Mutations in a minibinder designed against a eukaryotic nucleotidyltransferase

The binder covers a largely helical surface of a eukaryotic nucleotidyltransferase, where leucine and aromatic side chains lie beside lysine, arginine and glutamate. It has 75 residues and initially engages this surface mainly through helices 1 and 3. All structures and outcomes here are computed, and none is measured experimentally.

Target sequence: MSPIFDNPFKNPSSKYLVPLMRFLNLPTKTTTSSLSSTTGNGKPPTKTNDCIYAKILVKLTQEFGDDLLGLFAYGSRIYGNACPHSDVDVDVFIKSQRKCRRNIFIDGLEVEMFIHPPEHVFHILTYDSSGIILRCYTFGRIIYDPNNIIPQLQKLAKLRWEAGPPALEPKDNWRPRYEIADLLRDLEDSDFVRDEATAHFLLVKLVERLARIQERLCRRWPEKLKRCIEGWESWDSFGGRLAKRALNSNLKWAERLRCARDLAKYVLEPIGGVMPIEWKMDWEEIPPAEESFRKLIIPKIEVFISS

Starting binder sequence: MVDFPILSKLVFMKFAGASKEEIKEFIADYLDEGKKEGLSKEEVFENLKAMLEAYSKFDEGDDELIQIIEEIFEE

In silico complex, binder last:
């Protein structure tokens, strides 16, 4: 897995007052095109079947009674990019300190439910590194919320969503540069005539990795895989076109390979390009947890050598 | 977004009915962490205020947390 998708909040240092502030001091923009053009798939919400949500609420009220705190709908049926077989996705808020996942059918529709208390929802939203929970709460719809908790979650989600994922720090730029250099070497060493399947697999993997790298470098939350390539052109026309051409089976292999190479050069150029043959990192201090092992080894080595 | 958890916890505390004194105690602990990291009281308050102002721009209109922070700063 690429380290550029790691959540920096998973390394909790309670000592750091890192500048969420600098992020939050950006001026409020009056135009919505720059804020809404790519988030939540960029489509207006489609009409949803409100009857299904009412039925869900009746069932939940019957089961949970006073334990039920809220019902929140999200997913493609709310975002406006539903497929004919798309699930009905809901978060169910309860008082009890327990959680459950359910998959049930109502009126021929598959309903996926996550049932959990508010503090668990606050937790998963707070530490979401993937943008999945942030997308849900940014673009979802409140069905039932008598205690007005869900708007609080939505405001928090929108704040992080509009900021985008954390910027890749320059000290970490070597990771995508190396990863792509390695994939390119494997792809160029592949024998398309002898082993076409391996060559195709490496090409697809390379393009997928470049898509994720470009999303991160452009401060965009990752799109679902099924929409990643199709949507790329809308926010990066040059990269998206190259990606589609690299994946176009109607083009000659040499042209597809050339497009993939050009795509790699294009995506990585802002951070120094594909990693060169010769490279080295600066020295790093050993993490504190490993220091205790060094102290144990060094004294023993000295005693052993002198004896 | 390293301190986003602090904003999220404050929002949850207010919603969950935490008293003004409980919120002040949480903020006092946050100030102590800032001092240990070499930040001034003013720097920490500016950080908290900016986070809450950005949060409030989404039409809640409740400035109670900002008022609590300002009261602590005046002490």
């Amino acid at each position: 897995m690429s380290p550029i998708f790691d959540n920096p909040f998973k390394n909790p240092s309670s000592k750091y007052l890192v500048p969420l502030m600098r992020f939050l001091n950006l001026p409020t923009k009056t135009t919505t095109s720059s804020l809404s053009s790519t988030t939540g798939n960029g489509k207006p919400p489609t009409k949803t079947n409100d009857c299904i949500y009412a039925k869900i609420l009746v069932k939940l009220t019957q089961e949970f009674g006073d334990d039920l705190l809220g019902l929140f709908a999200y997913g493609s049926r709310i975002y406006g990019n539903a497929c004919p077989h798309s699930d009905v996705d809901v978060d169910v808020f309860i008082k009890s300190q327990r959680k459950c996942r359910r998959n049930i059918f109502i009126d021929g529709l598959e309903v996926e439910m996550f049932i959990h208390p508010p503090e668990h929802v606050f937790h998963i939203l707070t530490y979401d590194s993937s943008g999945i929970i942030l997308r849900c709460y940014t673009f979802g719809r409140i069905i039932y919320d008598p205690n007005n908790i869900i708007p609080q979650l939505q405001k928090l989600a929108k704040l992080r969503w509009e900021a985008g994922p954390p910027a890749l720090e320059p000290k970490d730029n070597w990771r995508p540069r190396y990863e792509i250099a390695d994939l390119l070497r494997d792809l160029e060493d592949s024998d398309f005539v002898r082993d076409e399947a391996t060559a195709h697999f490496l090409l697809v993997k390379l393009v997928e990795r470049l898509a994720r790298i470009q999303e991160r470098l452009c401060r965009r939350w990752p799109e679902k895989l099924k929409r990643c390539i199709e949507g790329w052109e809308s926010w990066d026309s040059f990269g998206g076109r190259l990606a589609k051409r690299a994946l176009n089976s109607n083009l000659k292999w040499a042209e597809r390979l050339r497009c993939a190479r050009d795509l790699a050069k294009y995506v990585l150029e802002p951070i120094g390009g594909v990693m060169p043959i010769e490279w080295k990192m600066d020295w790093e201090e050993i993490p504190p947890a490993e220091e205790s092992f060094r102290k144990l080894i060094i004294p023993k080595i000295e005693v052993f050598i002198s004896s | 977004m390293v301190d986003f958890p602090i904003l999220s916890k404050l929002v949850f505390m207010k919603f969950a009915g935490a008293s003004k004194e409980e919120i002040k105690e949480f903020i006092a602990d946050y100030l102590d962490e800032g001092k240990k990291e070499g930040l001034s009281k003013e720097e920490v308050f500016e950080n908290l205020k900016a986070m809450l102002e950005a949060y409030s721009k989404f039409d809640e209109g409740d400035d109670e947390l900002i008022q609590i922070i300002e009261e602590i700063f005046e002490e």

In binder helix 1, F4, L7 and V11 gather around target L156, while F12 lies against target E119 and F122. In helix 3, Y55 hydrogen-bonds to target Q152 and K57 forms a salt bridge with target E162. Mutations always refer to the binder. Each mutant is made from, and compared with, the parent sequence, meaning the best design so far.

1. With S8V, S56N and F58Q, predicted affinity increases, and all three are carried forward. In helix 1, position 8 trades a hydrogen bond to target T126 for packing against target F122 and L156, nonpolar neighbours that plausibly suit valine. In helix 3, Q58 covers less of the target than phenylalanine but hydrogen-bonds to the backbone of target K155; position 56 makes no lasting contact. The binder shifts and loses its K57 salt bridge. No single mutation can be credited.

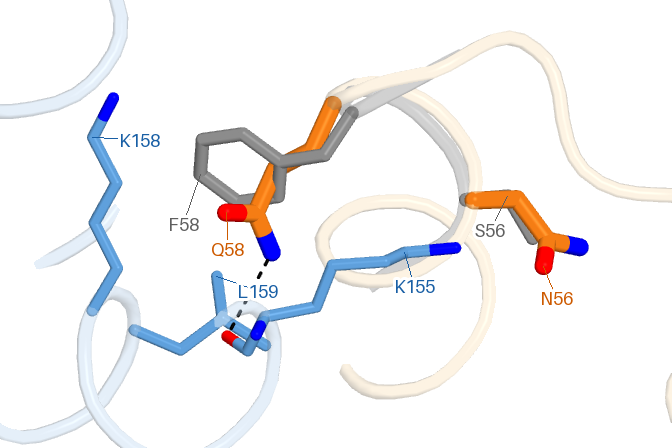
F58Q and S56N near target K155, K158 and L159, with old side chains in gray, new ones in orange and target residues in blue. In every panel, a dashed line is a polar contact in that particular model; some don't hold up in repeat predictions, and the text doesn't count them.

2. The F12W, D59G mutant ranks better and becomes the parent sequence. The larger ring of W12 keeps target E119 and F122 and also reaches P118, which may improve packing. G59, in a loop, gives up a salt bridge with target K155. As the binder moves, its Q58 hydrogen bond switches from the target K155 backbone to target E162.

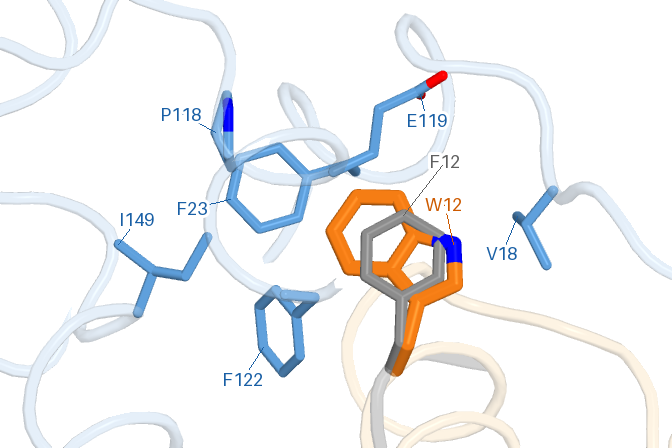
F12W with target P118, E119, F122 and I149.

3. Combining L7W, M13F and Y30M gives a much poorer predicted binder, so the parent sequence stays. Binder L7 had rested on target L156 and Y30 on target F5, while M13 only grazed target Y16. The mutant cannot be placed reliably. Tryptophan may crowd the L156 site, but there are no new contacts to support this.

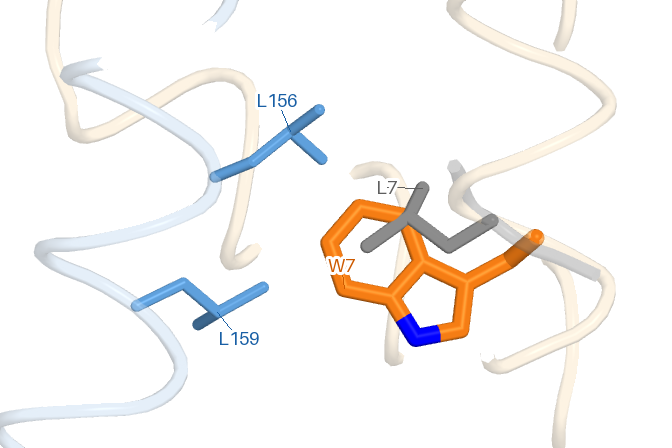
L7W overlaid on the parent pose beside target L156 and L159.

4. G34Y with Q58V ranks worse and is not kept. V58 still lies against target K155, K158 and L159, but its side chain cannot hydrogen-bond to target E162. That loss is a plausible cost, although Y34, which has no stable target contact, could also disturb helix 2.

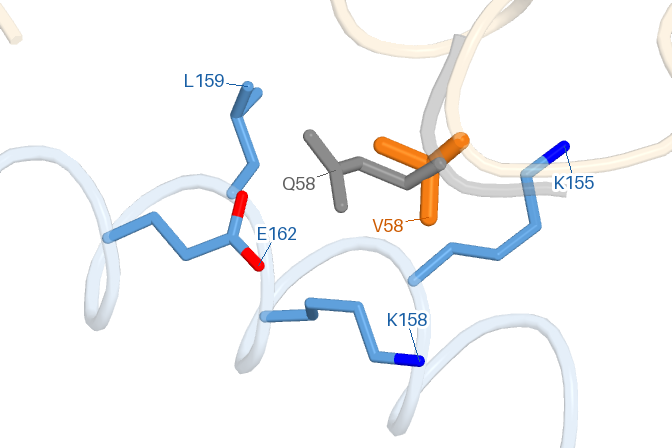
Q58V with target K155, K158, L159 and E162.

5. For V8M with F26W, predicted affinity decreases sharply, and both are discarded. The binder adopts a different pose, in which M8 keeps target F122 but exchanges L156 for F23 and T126. In helix 2, position 26 loses target Y16. Either larger side chain may fit the earlier arrangement poorly.

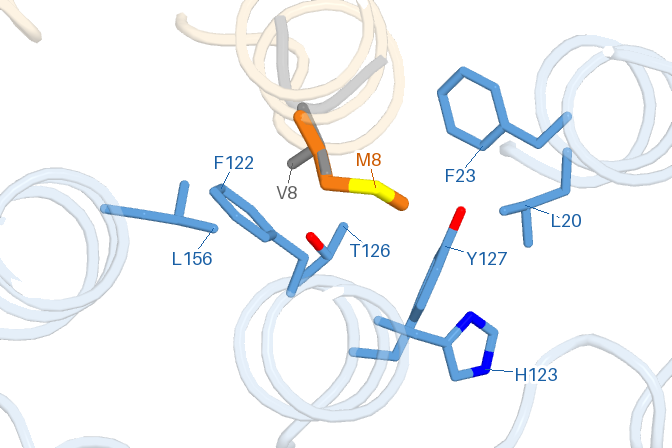
V8M among target F23, F122, T126 and L156.

6. F26M and A54V together rank far worse, leaving the parent sequence in place. Binder A54 only brushed target L159, whereas V54 packs against it and against target F23 and L24. Meanwhile, M26 loses target Y16, and Q58 loses its packing on target K158 and L159. The new nonpolar contacts appear to come at the expense of existing ones.

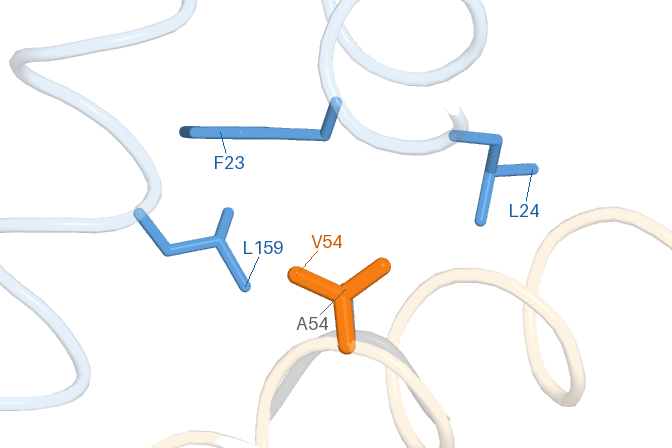
A54V with target F23, L24 and L159.

7. The V2D, A16K, Q58K mutant is a far poorer predicted binder and is set aside. Binder V2 and A16 had only marginal contact with target F5 and F23, respectively, while Q58 hydrogen-bonded to target E162. No dependable pose emerges, so repulsion between K58 and target K155 and K158 is only a possible explanation.

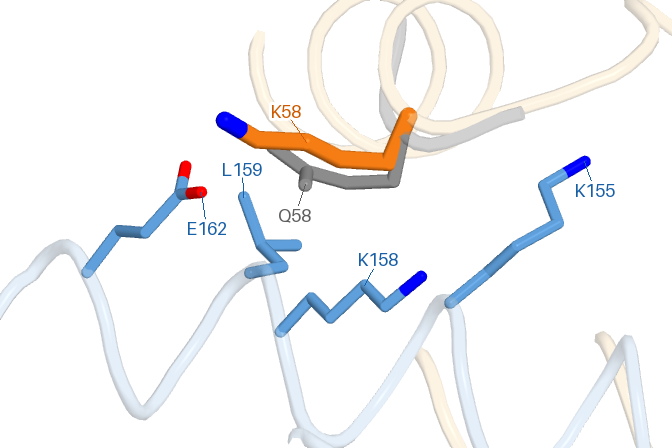
Q58K overlaid on the parent pose with target K155, K158, L159 and E162.

8. With W12N and E25D, the modelled interface deteriorates greatly, and neither is retained. N12 keeps target F122 but loses P118 and E119, probably because a small polar amide cannot replace a broad aromatic face. Binder F4 also leaves target L125. Position 25 gives up only a glancing contact with target K15.

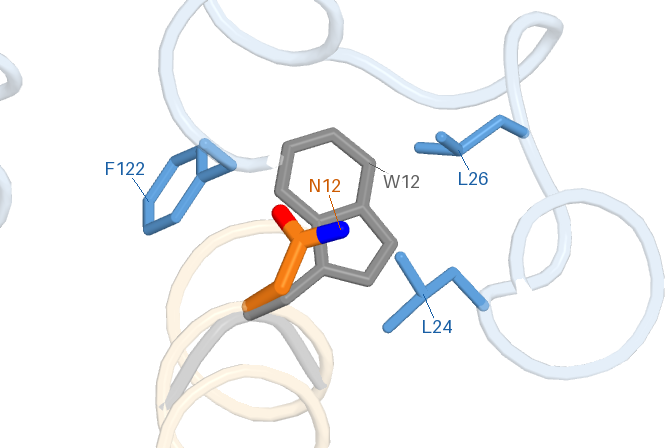
W12N with target L24, L26 and F122.

9. S19A and E37K leave predicted affinity about the same, and the parent sequence stands. Neither position, one in a loop and one in helix 2, steadily touches the target before or after mutation. The binder shifts and its K9 loses target P8, at no evident cost.

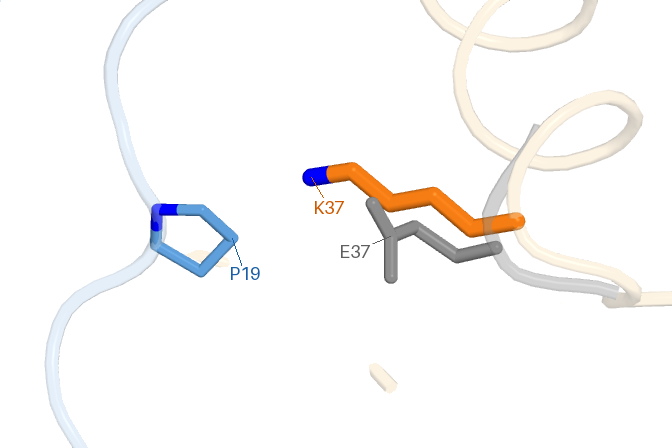
E37K with target P19.

10. The F26V, Q58N mutant ranks much worse and is dropped. N58 keeps an amide but is one carbon shorter than glutamine. It retains target K155 while losing K158, L159 and the E162 hydrogen bond, which suggests that reach matters. V26 loses target Y16, as W26 and M26 did, and may share responsibility.

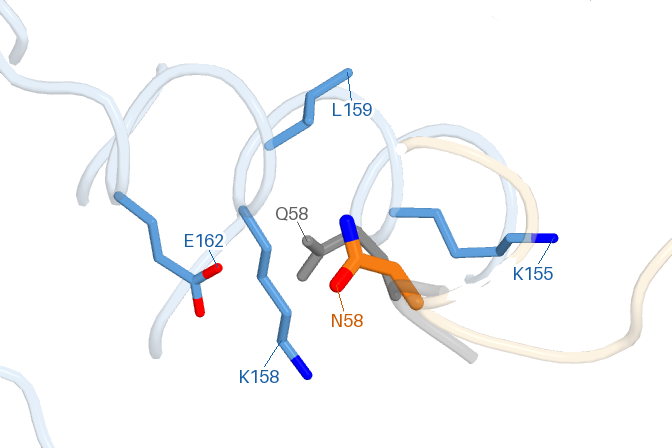
Q58N with target K155, K158, L159 and E162.

11. V11M plus E33M yields a much poorer predicted binder, which is not kept. M11 touches target L156 just as valine did, and M33 in helix 2 gains target V18, so these contacts do not explain the decline. The accompanying shift may matter, since binder F4 loses target L125 and binder F15 loses target N148.

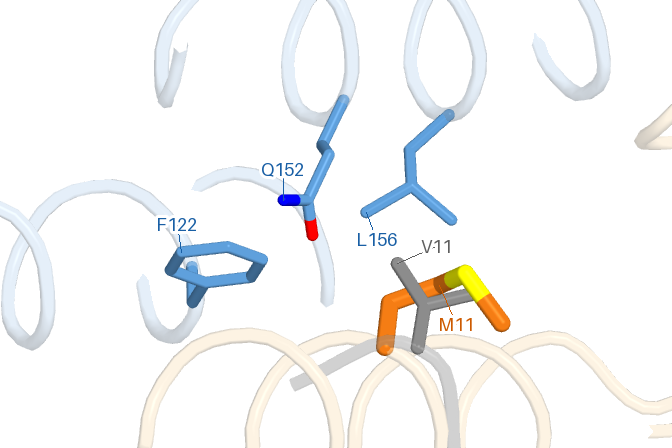
V11M with target F122, Q152 and L156.

12. After A16I, D29K and E60W, predicted affinity decreases steeply, and the parent sequence is unchanged. Binder A16 and D29 had skimmed target F23 and Y16, respectively, and loop residue E60 made a backbone hydrogen bond to target K155. The mutant's placement is too uncertain to show whether added bulk or altered charge is responsible.

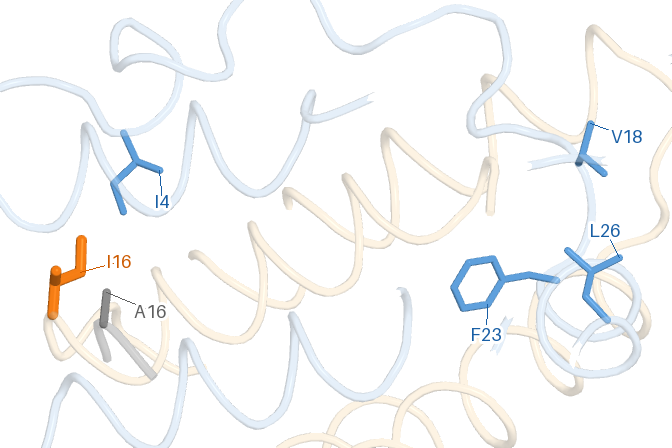
A16I with target I4, V18, F23 and L26.

13. With V2D and F15V, the modelled interface improves, and both enter the parent sequence. In helix 1, V15 keeps target I149 and exchanges N148 for Q152; a compact side chain may seat the helix more comfortably. D2 makes no lasting contact. Its presence here suggests that V2D alone does not account for the result of mutant 7.

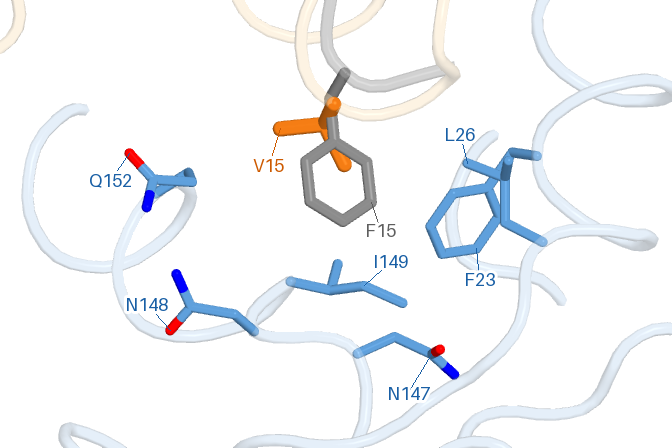
F15V with target N148, I149 and Q152.

14. A18S with M51A ranks far worse and is discarded. Loop position 18 has no stable target contact, and M51 only grazed target L159, yet the binder takes a different pose. Direct contacts explain little here, though shortening the methionine may remove support for helix 3.

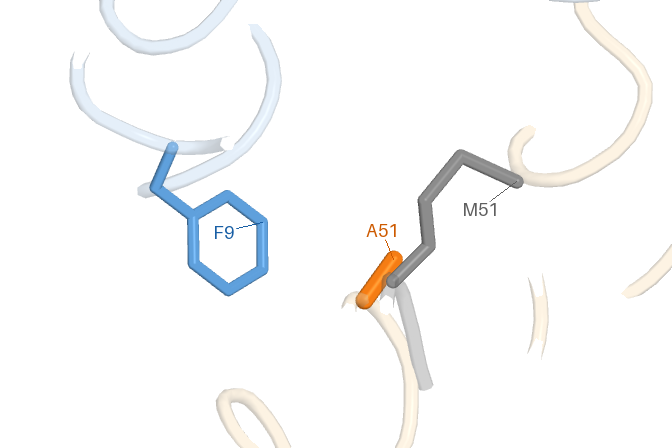
M51A with target F9.

15. D29Y and E33W produce a large decrease in predicted affinity and are not carried forward. In the parent sequence, these helix 2 positions offer only a faint contact between D29 and target Y16. Replacing two acids with bulky aromatics leaves no reliable pose, and the cause is unresolved.

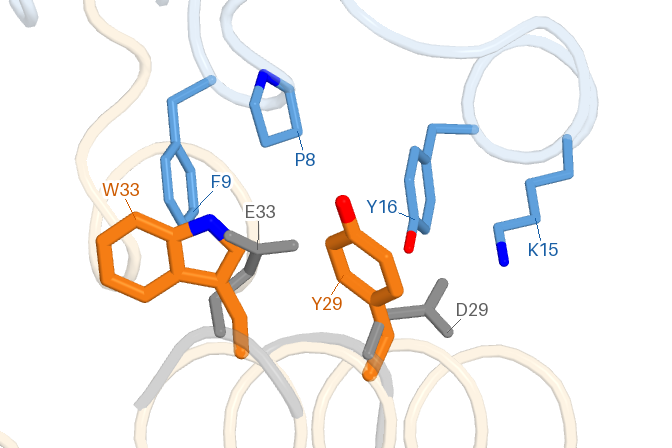
D29Y and E33W overlaid on the parent pose near target P8, F9, K15 and Y16.

16. The D3L, I6M mutant ranks about level with the parent sequence, which is retained. Neither helix 1 position steadily engages the target. Elsewhere, binder D2 gains a salt bridge with target R160, and binder V15 and A16 reach target F23 and V18, respectively. Binder F4 loses target L125 and T126, so gains and losses may cancel.

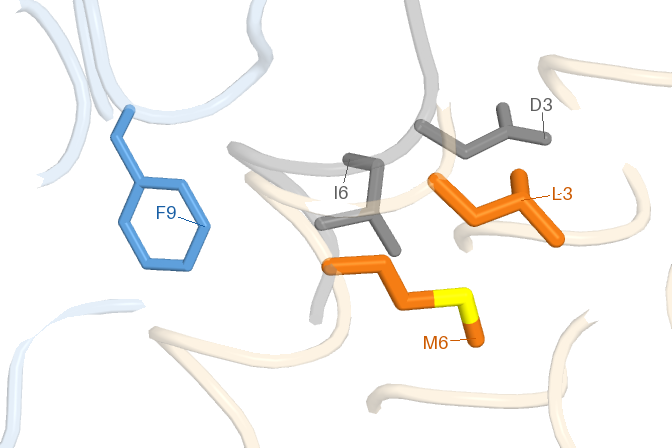
D3L and I6M with target F9.

17. P5A with G61P gives a better predicted binder, and both are kept. Binder P5 packed against target T126, whereas A5 only brushes T126 and Y127; position 61 has no steady contact. As the binder shifts, its F4 and L7 gain target F9 and its L39 gains target Y16, although F4 loses target L125. Alanine may favor helix 1 and proline may stiffen the loop, but their effects cannot be separated.

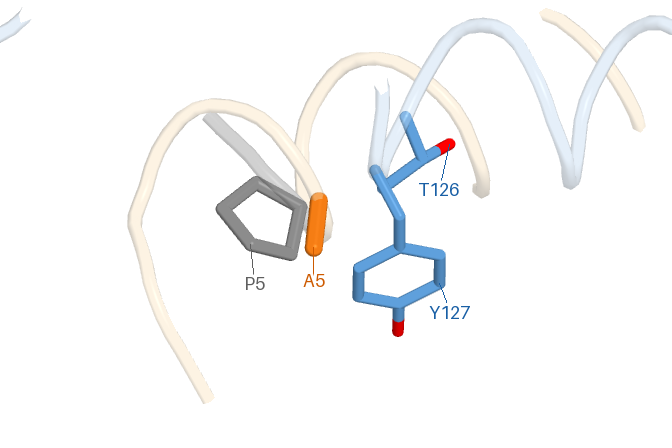
P5A with target T126 and Y127.

Mutant 17 is the best design overall. It ranks far better than the starting binder, has a confidently predicted interface, and carries V2D, P5A, S8V, F12W, F15V, S56N, F58Q, D59G and G61P.

Final binder sequence: MDDFAILVKLVWMKVAGASKEEIKEFIADYLDEGKKEGLSKEEVFENLKAMLEAYNKQGEPDDELIQIIEEIFEE

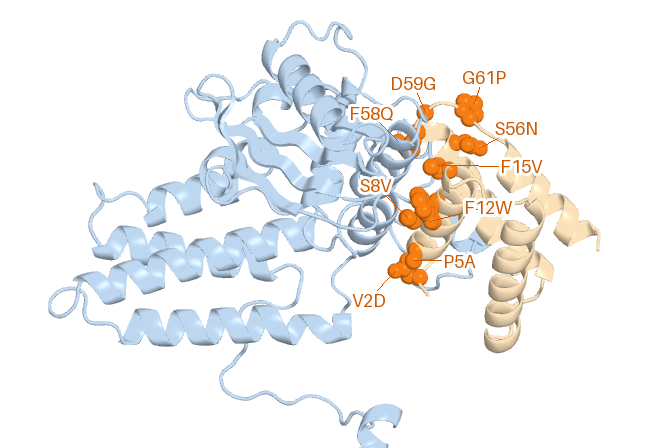
The final complex, with the target in pale blue, the binder in pale orange and side chains that differ from the start as orange spheres.

Because mutations always come in groups, preferences at single positions are inferences. The predictions favor a nonpolar face on binder helix 1, with F4, L7, V8 and V11 around target L156, a broad aromatic at position 12 over target P118, E119 and F122, and a compact valine at 15 against target I149 and Q152. On helix 3, they favor side chains that both pack and hydrogen-bond: Y55 bonds to target Q152, and Q58 reaches target E162. Target loops extend the final interface, with F9 meeting binder D3, F4, L7 and M51, and Y16 meeting binder Y30, L39, V44 and N47.

The predictions disfavor mutants that enlarge the binder's L7, V8, V11, A16 or A54, shrink W12 or M51, replace F26, place bulky aromatics at 29 and 33, or exchange Q58 for valine, asparagine or lysine. They favor side chains sized to their sites over added hydrophobic bulk.